Scientist: The target is a bacterial DUF1841 family protein: MEKYDPTIAPDPVEWLELDEQERVDMAVTYHEAAKIKLPNVTLHAVVHVVVENQIAEGLQSTVRAMERLVVKDRLSRHDALHAIGSVVSEHMVAAMKTTDSNYASTAQARYDTAVDRLTAKKWKRLYG

The starting nanobody, numbered sequentially along its chain, is: EVQLVESGGGLVQAGGSLRLSCVASGILYSLYSTAWYRQPPGNERDWVATIFVGGTNYADSVKGRFTVSRDNAKNTLYLQMNSLEPEDTATYYCWDMSRFIWGQGTLVTVSS

Structure prediction before any mutation:
């Protein structure tokens, strides 16, 4: 796999054969080449990689959300990645700040619920 | 399939040190959003430390004594535990928040 283009789903086998740093580096390279101005391009790239990993691994809530956001809500694949990435970002920030000893035991259920409820309208209202 | 395997647990005297490893297997491993938890005998799992691309955070009970670090080339997360106390006795788990998976755990026993 020579480069990452978020408008096209990467082949899951090729994507998963890259190590994690390669995936992050490719996502950074895409955003820099597109001249997208970001406060923290590395953090943004990590969020892309988390969502792409979930899709390639077949996490059902994320797979359903990608299909729904693109097919029903008419987002581009790149915008759908950003919408799901907003939920990922909130989850990661909460996990970083938590002192709750039970955070991890319910994290997947909370994440899956948030992603399953995600729509283009909700994303644009909350994060747009 | 991605699996997390903890190792490095054992019996150690109070005041001693121990270094735990969490090694990922499979091609999907991510070390950017991983945490250490511990489960004392007969109790619930307690959060110990989190490593995130933007930094690290520690439970108050371990601050200054425990350090989390990562080695991307080895797909390994480390927990360095210094100044161990009997209340640190627990099974230690790593948890990947992006994949929602746990390791099998490694037992640490701190004797007085």

Colleague: All structures and binding changes here are computed rather than measured.

Scientist: True or false: F100L strengthens binding to the target.

Colleague: False; predicted binding gets far weaker. In the binder's CDR3 loop, Phe100 rests against target His91, Ala107, Gln108 and Tyr111. With leucine, the model cannot place the binder reliably, suggesting that this site needs a broad, flat ring.

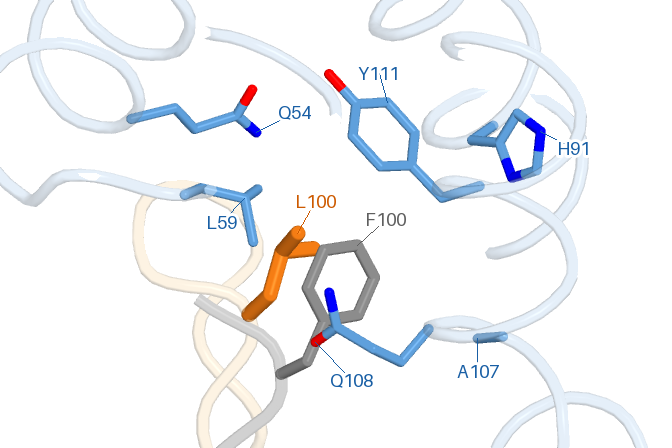
F100L near target His91, Ala107, Gln108 and Tyr111, with the old side chain gray, the new one orange and target residues blue. Here and below, any dashes link polar atoms that lie close in one sampled model; the text follows the consensus of the predictions, so the two can differ.

Scientist: Does Y32L tighten or loosen the complex?

Colleague: It tightens the modelled complex and becomes the running best. In CDR1, Tyr32 touches target Glu20 and Val24 and hydrogen-bonds to Gln21. Leucine keeps Glu20 and reaches Val46 and Val49. That nonpolar packing may outweigh losing the hydrogen bond and binder Trp47's contact with target Thr99.

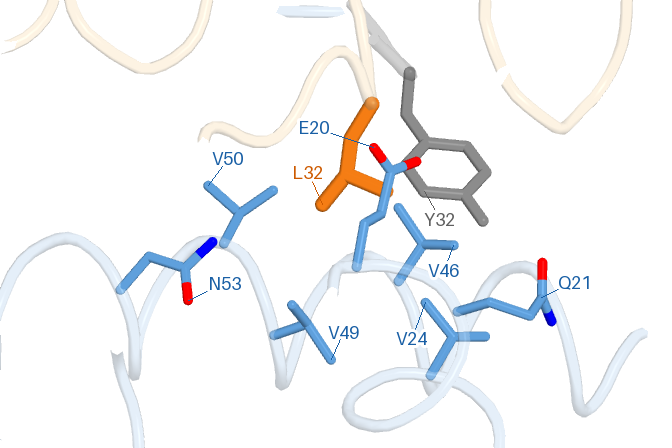
Y32L among target Glu20, Gln21, Val24, Val46 and Val49.

Scientist: Predict the consequence of L28Y/N57F/W95V/R99N for target engagement.

Colleague: Probably much weaker engagement. Beforehand, binder Leu28 touches target Leu16, Asn57 bonds to the target's Met96 backbone, Trp95 covers target Tyr103, Ala104 and Ala107, and Arg99 forms a salt bridge with target Glu57. The variant has no dependable predicted arrangement, and no single mutation can be blamed.

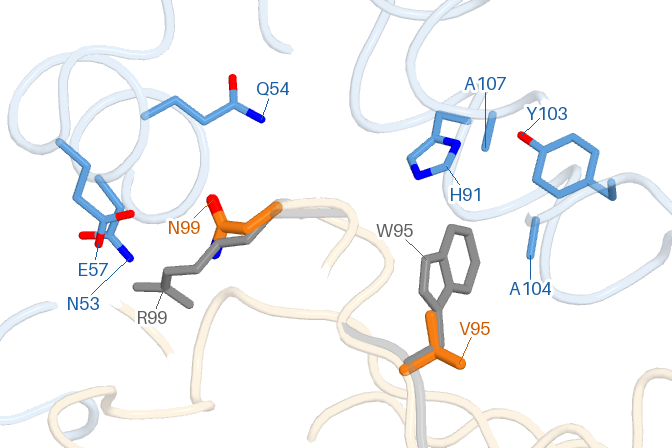
R99N and W95V laid onto the earlier design's pose, near target Glu57, Tyr103, Ala104 and Ala107.

Scientist: Does L28G/M97V bring stronger binding than the running best?

Colleague: Yes, stronger binding is predicted, and both mutations carry forward. CDR1's Gly28 trades packing against target Leu16 for backbone hydrogen bonds to Glu20 and Arg23, perhaps because glycine lets the loop bend closer. CDR3's Val97 keeps methionine's backbone bond to target His91 and contact with Ala95, and adds packing against His91. Binder Ser30 and Thr50 also gain bonds to target Glu20 and Ala95, respectively. The credit belongs to the pair.

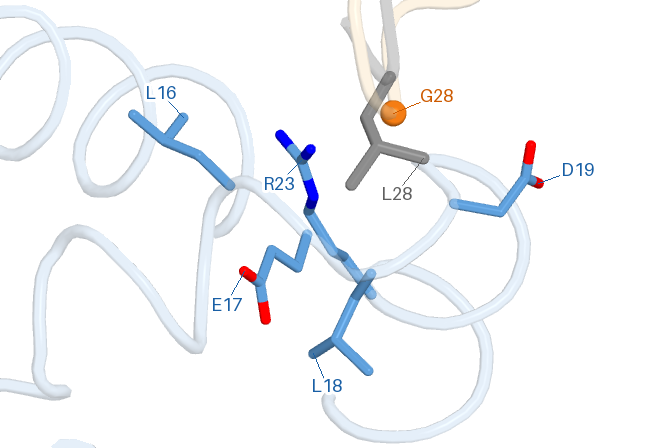
L28G beside target Leu16, Glu17, Asp19 and Arg23.

Scientist: Is V97S/R99I worth pursuing for binding?

Colleague: No, it is predicted to bind far worse, with no reliable placement. Serine offers less nonpolar surface than Val97 presents to target His91 and Ala95, while isoleucine cannot reproduce Arg99's salt bridges to target Glu20 and Glu57. Either loss could matter.

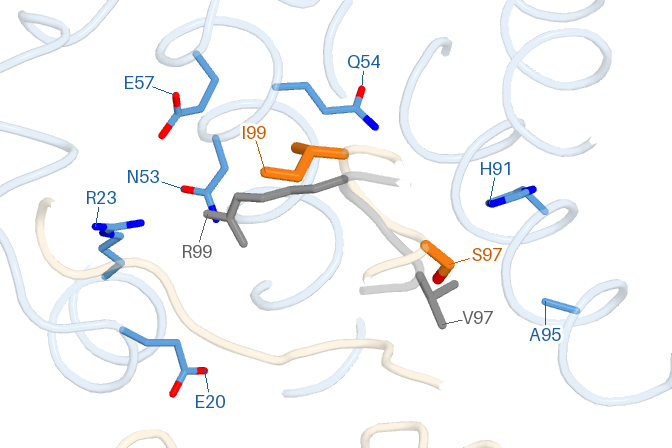
R99I and V97S near target Glu20, Glu57, His91 and Ala95.

Scientist: F100Y would impair recognition of the target. True?

Colleague: True, predicted recognition suffers greatly. Tyrosine retains target Ala107, Gln108 and Tyr111 but loses His91, and binder Val97 loses its bond and packing with that histidine too. The added hydroxyl seems to fit poorly, unsettling neighboring contacts.

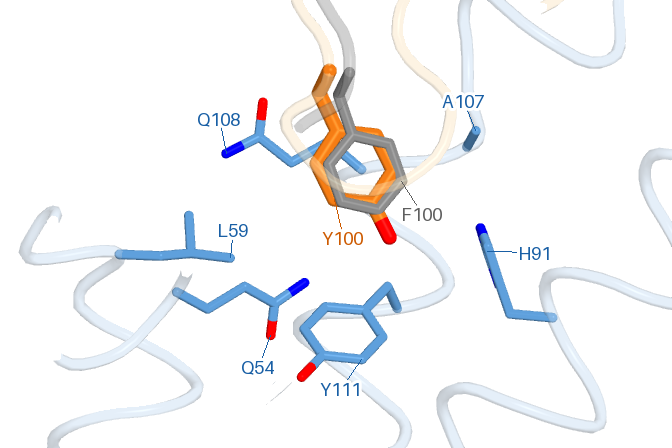
F100Y among target His91, Ala107, Gln108 and Tyr111.

Scientist: True or false: S30V/F52I/V53L/S98A strengthens binding.

Colleague: False; predicted binding is essentially unchanged, so the running best stays. Binder Val30 replaces hydrogen bonds to target Glu20 with packing. In CDR2, Ile52 keeps target Met92 and Met96 but loses Leu43. Binder Leu53 and Ala98 preserve their predecessors' contacts. These mutations may each be mild, or they may offset one another.

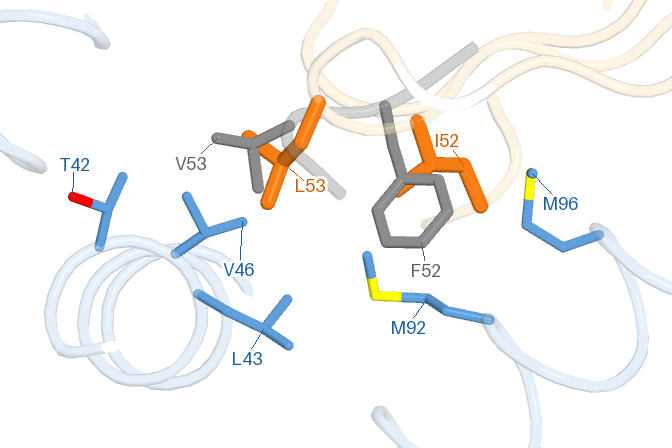
F52I and V53L near target Leu43, Val46, Met92 and Met96.

Scientist: In the model, does Y29N tighten or loosen the complex?

Colleague: It tightens the modelled complex and is kept. CDR1's Tyr29 only grazes target Glu20, and asparagine has no lasting contact. Meanwhile, binder Gly28 switches its backbone bond from target Glu20 to Leu16. The loop may settle differently, but the contacts don't clearly explain the gain.

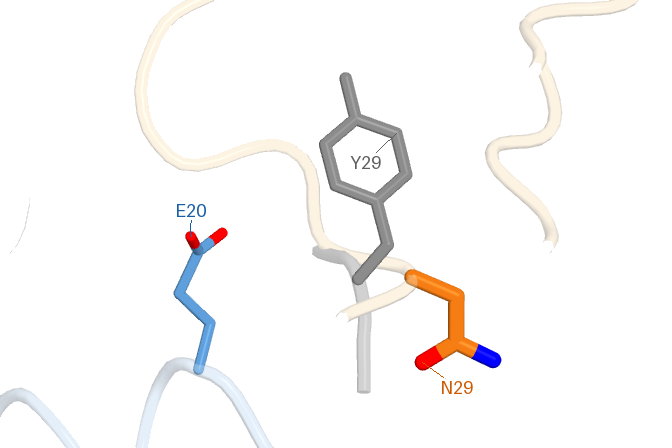
Y29N beside target Glu20.

Scientist: What do you predict S98G does to engagement?

Colleague: Probably no change, so serine stays. Glycine gives up packing against target Val50 but retains the backbone bond to Gln54, which needs no side chain. Binder Val53 also picks up target Leu43. Serine's side chain appears to contribute little.

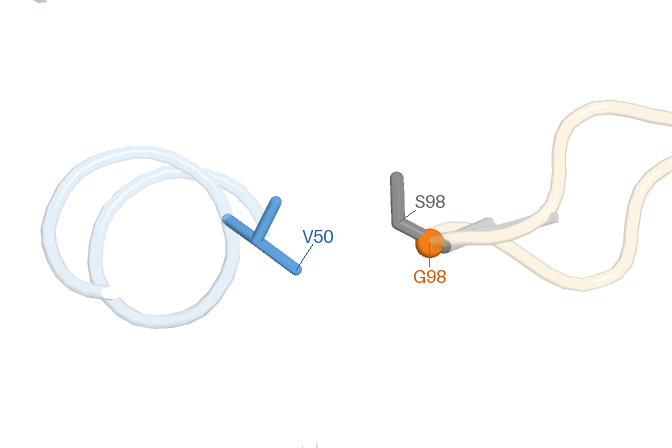
S98G beside target Val50.

Scientist: Does F52L/W95L/S98V/F100L bind more strongly than the running best?

Colleague: No, predicted binding weakens sharply, and no convincing complex emerges. The binder loses the rings facing target Met92 and Met96, Tyr103 and Ala104, and His91 and Tyr111, while adding bulk near Val50. F100L is damaging alone in the starting design and might suffice, but the contributions cannot be separated here.

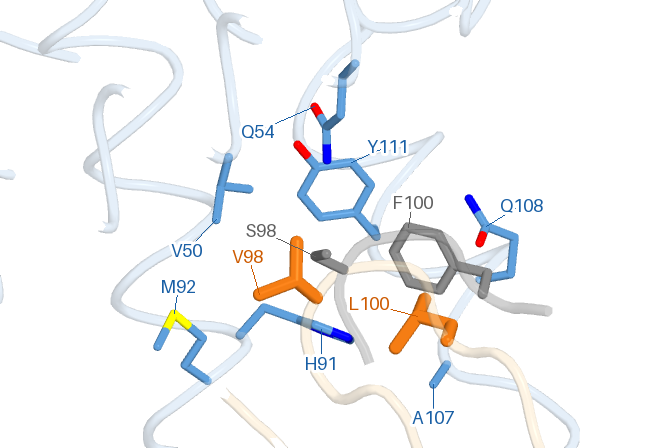
F100L and S98V near target Val50, Gln54, His91 and Tyr111.

Scientist: Is the I27V variant worth pursuing?

Colleague: Not for binding; the prediction is about the same, and Ile27 stays. Either side chain at this CDR1 position touches target Leu16, so isoleucine's extra carbon seems dispensable.

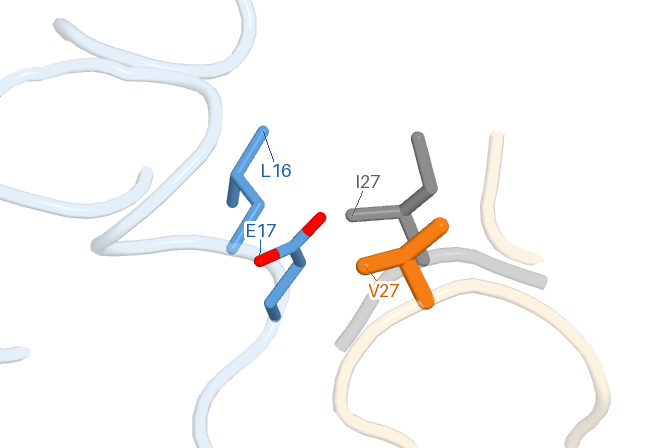
I27V beside target Leu16 and Glu17.

Scientist: N57F would impair recognition. True?

Colleague: True, recognition is expected to suffer. Phenylalanine at this CDR2 position still touches target Met96 but cannot make asparagine's hydrogen bond to its backbone. Binder Trp47 and Thr50 also lose their bonds to target Ser101 and Ala95, respectively. Even beside a methionine, extra nonpolar surface apparently cannot replace a partner for backbone polar groups.

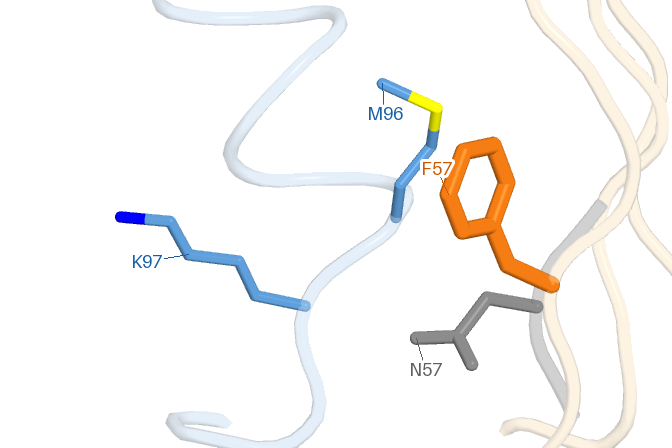
N57F beside target Met96 and Lys97.

Scientist: True or false: S98W strengthens binding.

Colleague: False; computed binding gets weaker. Tryptophan keeps target Val50 and Gln54 and adds Val88, His91 and Met92, yet binder Thr50 and Val97 both stop packing against target Ala95. The bulky ring may gain its contacts by displacing neighbors.

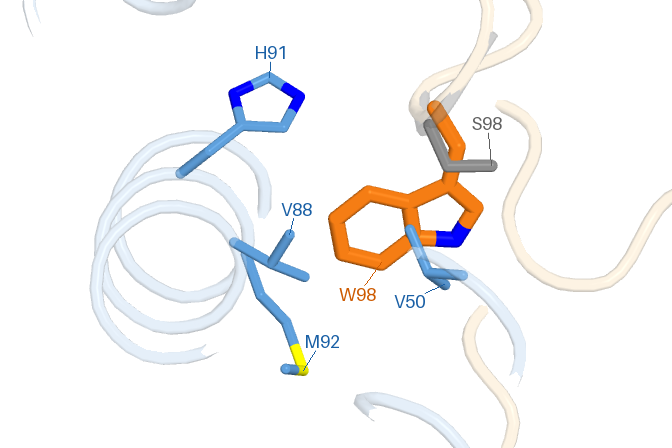
S98W among target Val50, Val88, His91 and Met92.

Scientist: Does L31P/V53A tighten or loosen the complex?

Colleague: It loosens the predicted complex. Binder Val53 sits against target Val46, which alanine scarcely reaches. In CDR1, Pro31 loses leucine's faint contact with target Glu20, and binder Ser30 loses a hydrogen bond to that glutamate. Reduced nonpolar packing is a plausible cause, though neither mutation is isolated.

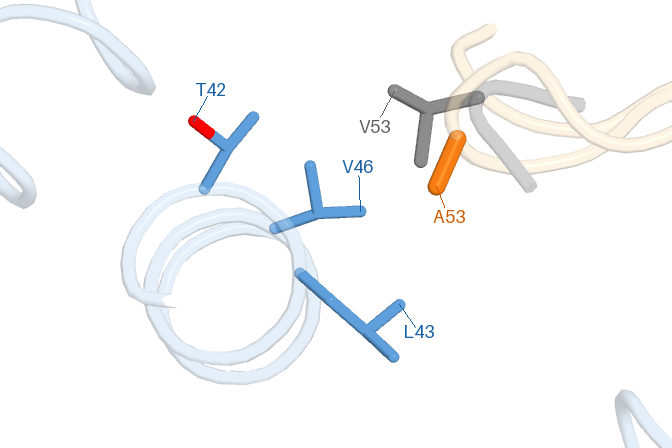
V53A near target Thr42, Leu43 and Val46.

Scientist: Predict the consequence of W95L for engagement.

Colleague: Probably far weaker engagement. CDR3's Trp95 spans target Tyr103, Ala104 and Ala107, whereas leucine merely brushes Ala104. Binder Gly28, Tyr37 and Glu44 also lose hydrogen bonds to the target. The small alanines likely leave a stretch of helix that takes a wide ring to cover.

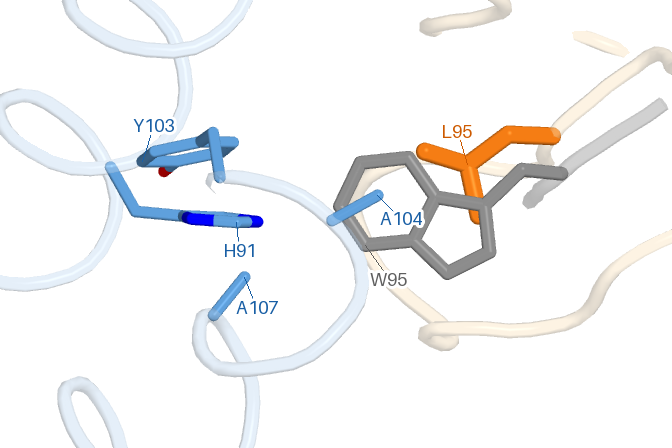
W95L near target Tyr103, Ala104 and Ala107.

Scientist: Does N29Y/L31P/F52I/G55I bring stronger binding than the running best?

Colleague: Yes, predicted binding improves, and the whole set is kept. CDR2's Ile55 packs against target Met96, which glycine hardly reaches, while Ile52 retains target Met92 and Met96 but drops Leu43. Binder Tyr29 and Pro31 only skim target Glu20; Gly28's backbone bond returns to that glutamate, and Ser30 loses a bond to it. Better coverage of Met96 could explain the gain, but G55I is never tried alone.

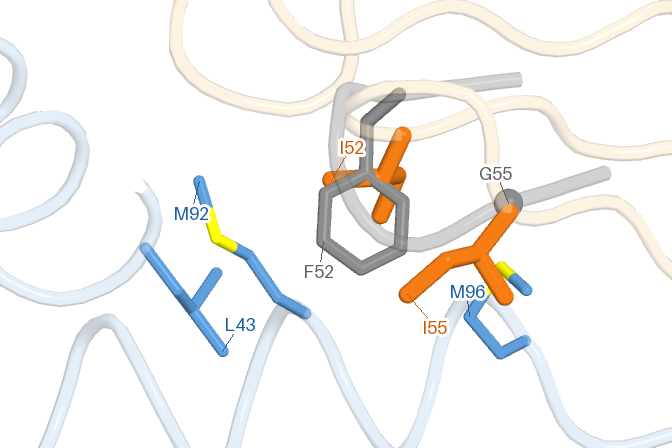
F52I and G55I near target Leu43, Met92 and Met96.

Scientist: Is Y29V/R99K worth pursuing for binding?

Colleague: No, it is predicted to bind far worse. Binder Arg99 forms salt bridges with target Glu20 and Glu57, whereas lysine just grazes Asn53 and Glu57. In CDR1, Val29 has no stable contact, Ile27 loses target Glu17, and Gly28 loses its bonds to target Glu20 and Arg23. Arginine's longer, forked side chain may link the glutamates in a way lysine cannot, although Y29V could share the blame.

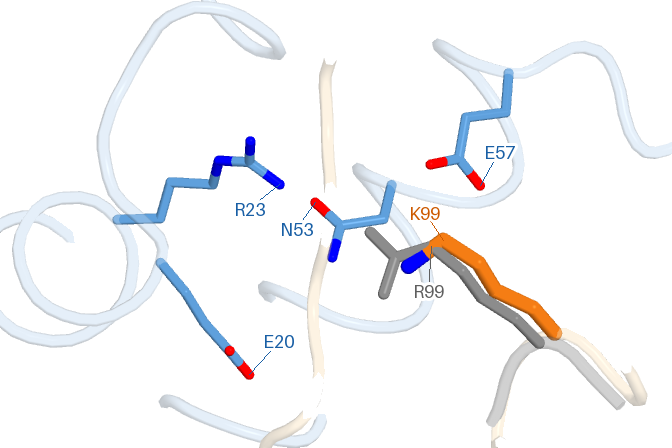
R99K among target Glu20, Arg23, Asn53 and Glu57.

Scientist: Which design is best overall?

Colleague: The one carrying L28G/L31P/Y32L/F52I/G55I/M97V, with Tyr29 restored. It is predicted to bind far better than the start, with a confidently modelled interface: EVQLVESGGGLVQAGGSLRLSCVASGIGYSPLSTAWYRQPPGNERDWVATIIVGITNYADSVKGRFTVSRDNAKNTLYLQMNSLEPEDTATYYCWDVSRFIWGQGTLVTVSS

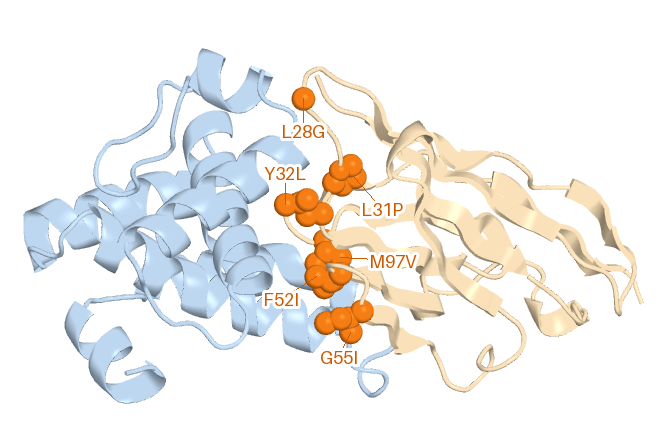
The whole final complex, with the target pale blue, the binder pale orange and side chains that differ from the start as orange spheres.

Scientist: So what does this target want from a binder?

Colleague: The predictions favor aromatic anchors in CDR3: Trp95 over target Tyr103, Ala104 and Ala107, and Phe100 against target His91 and Tyr111. They also favor keeping Arg99 between target Glu20 and Glu57, and Val97 beside target His91, though that evidence comes from combined mutations. Binder position 98 does best small.

In CDR1, they favor Leu32 against the target's valines and, as part of a pair with Val97, Gly28 making backbone hydrogen bonds. In CDR2, the best design sets branched nonpolar residues at 52, 53 and 55 against target Val46, Met92 and Met96, while Thr50 and Asn57 bond to the target's backbone.

They argue against shrinking either aromatic anchor, adding a hydroxyl at 100, crowding 98 with tryptophan, or exchanging Asn57's hydrogen bond for a nonpolar ring, and they caution against treating lysine as a stand-in for Arg99.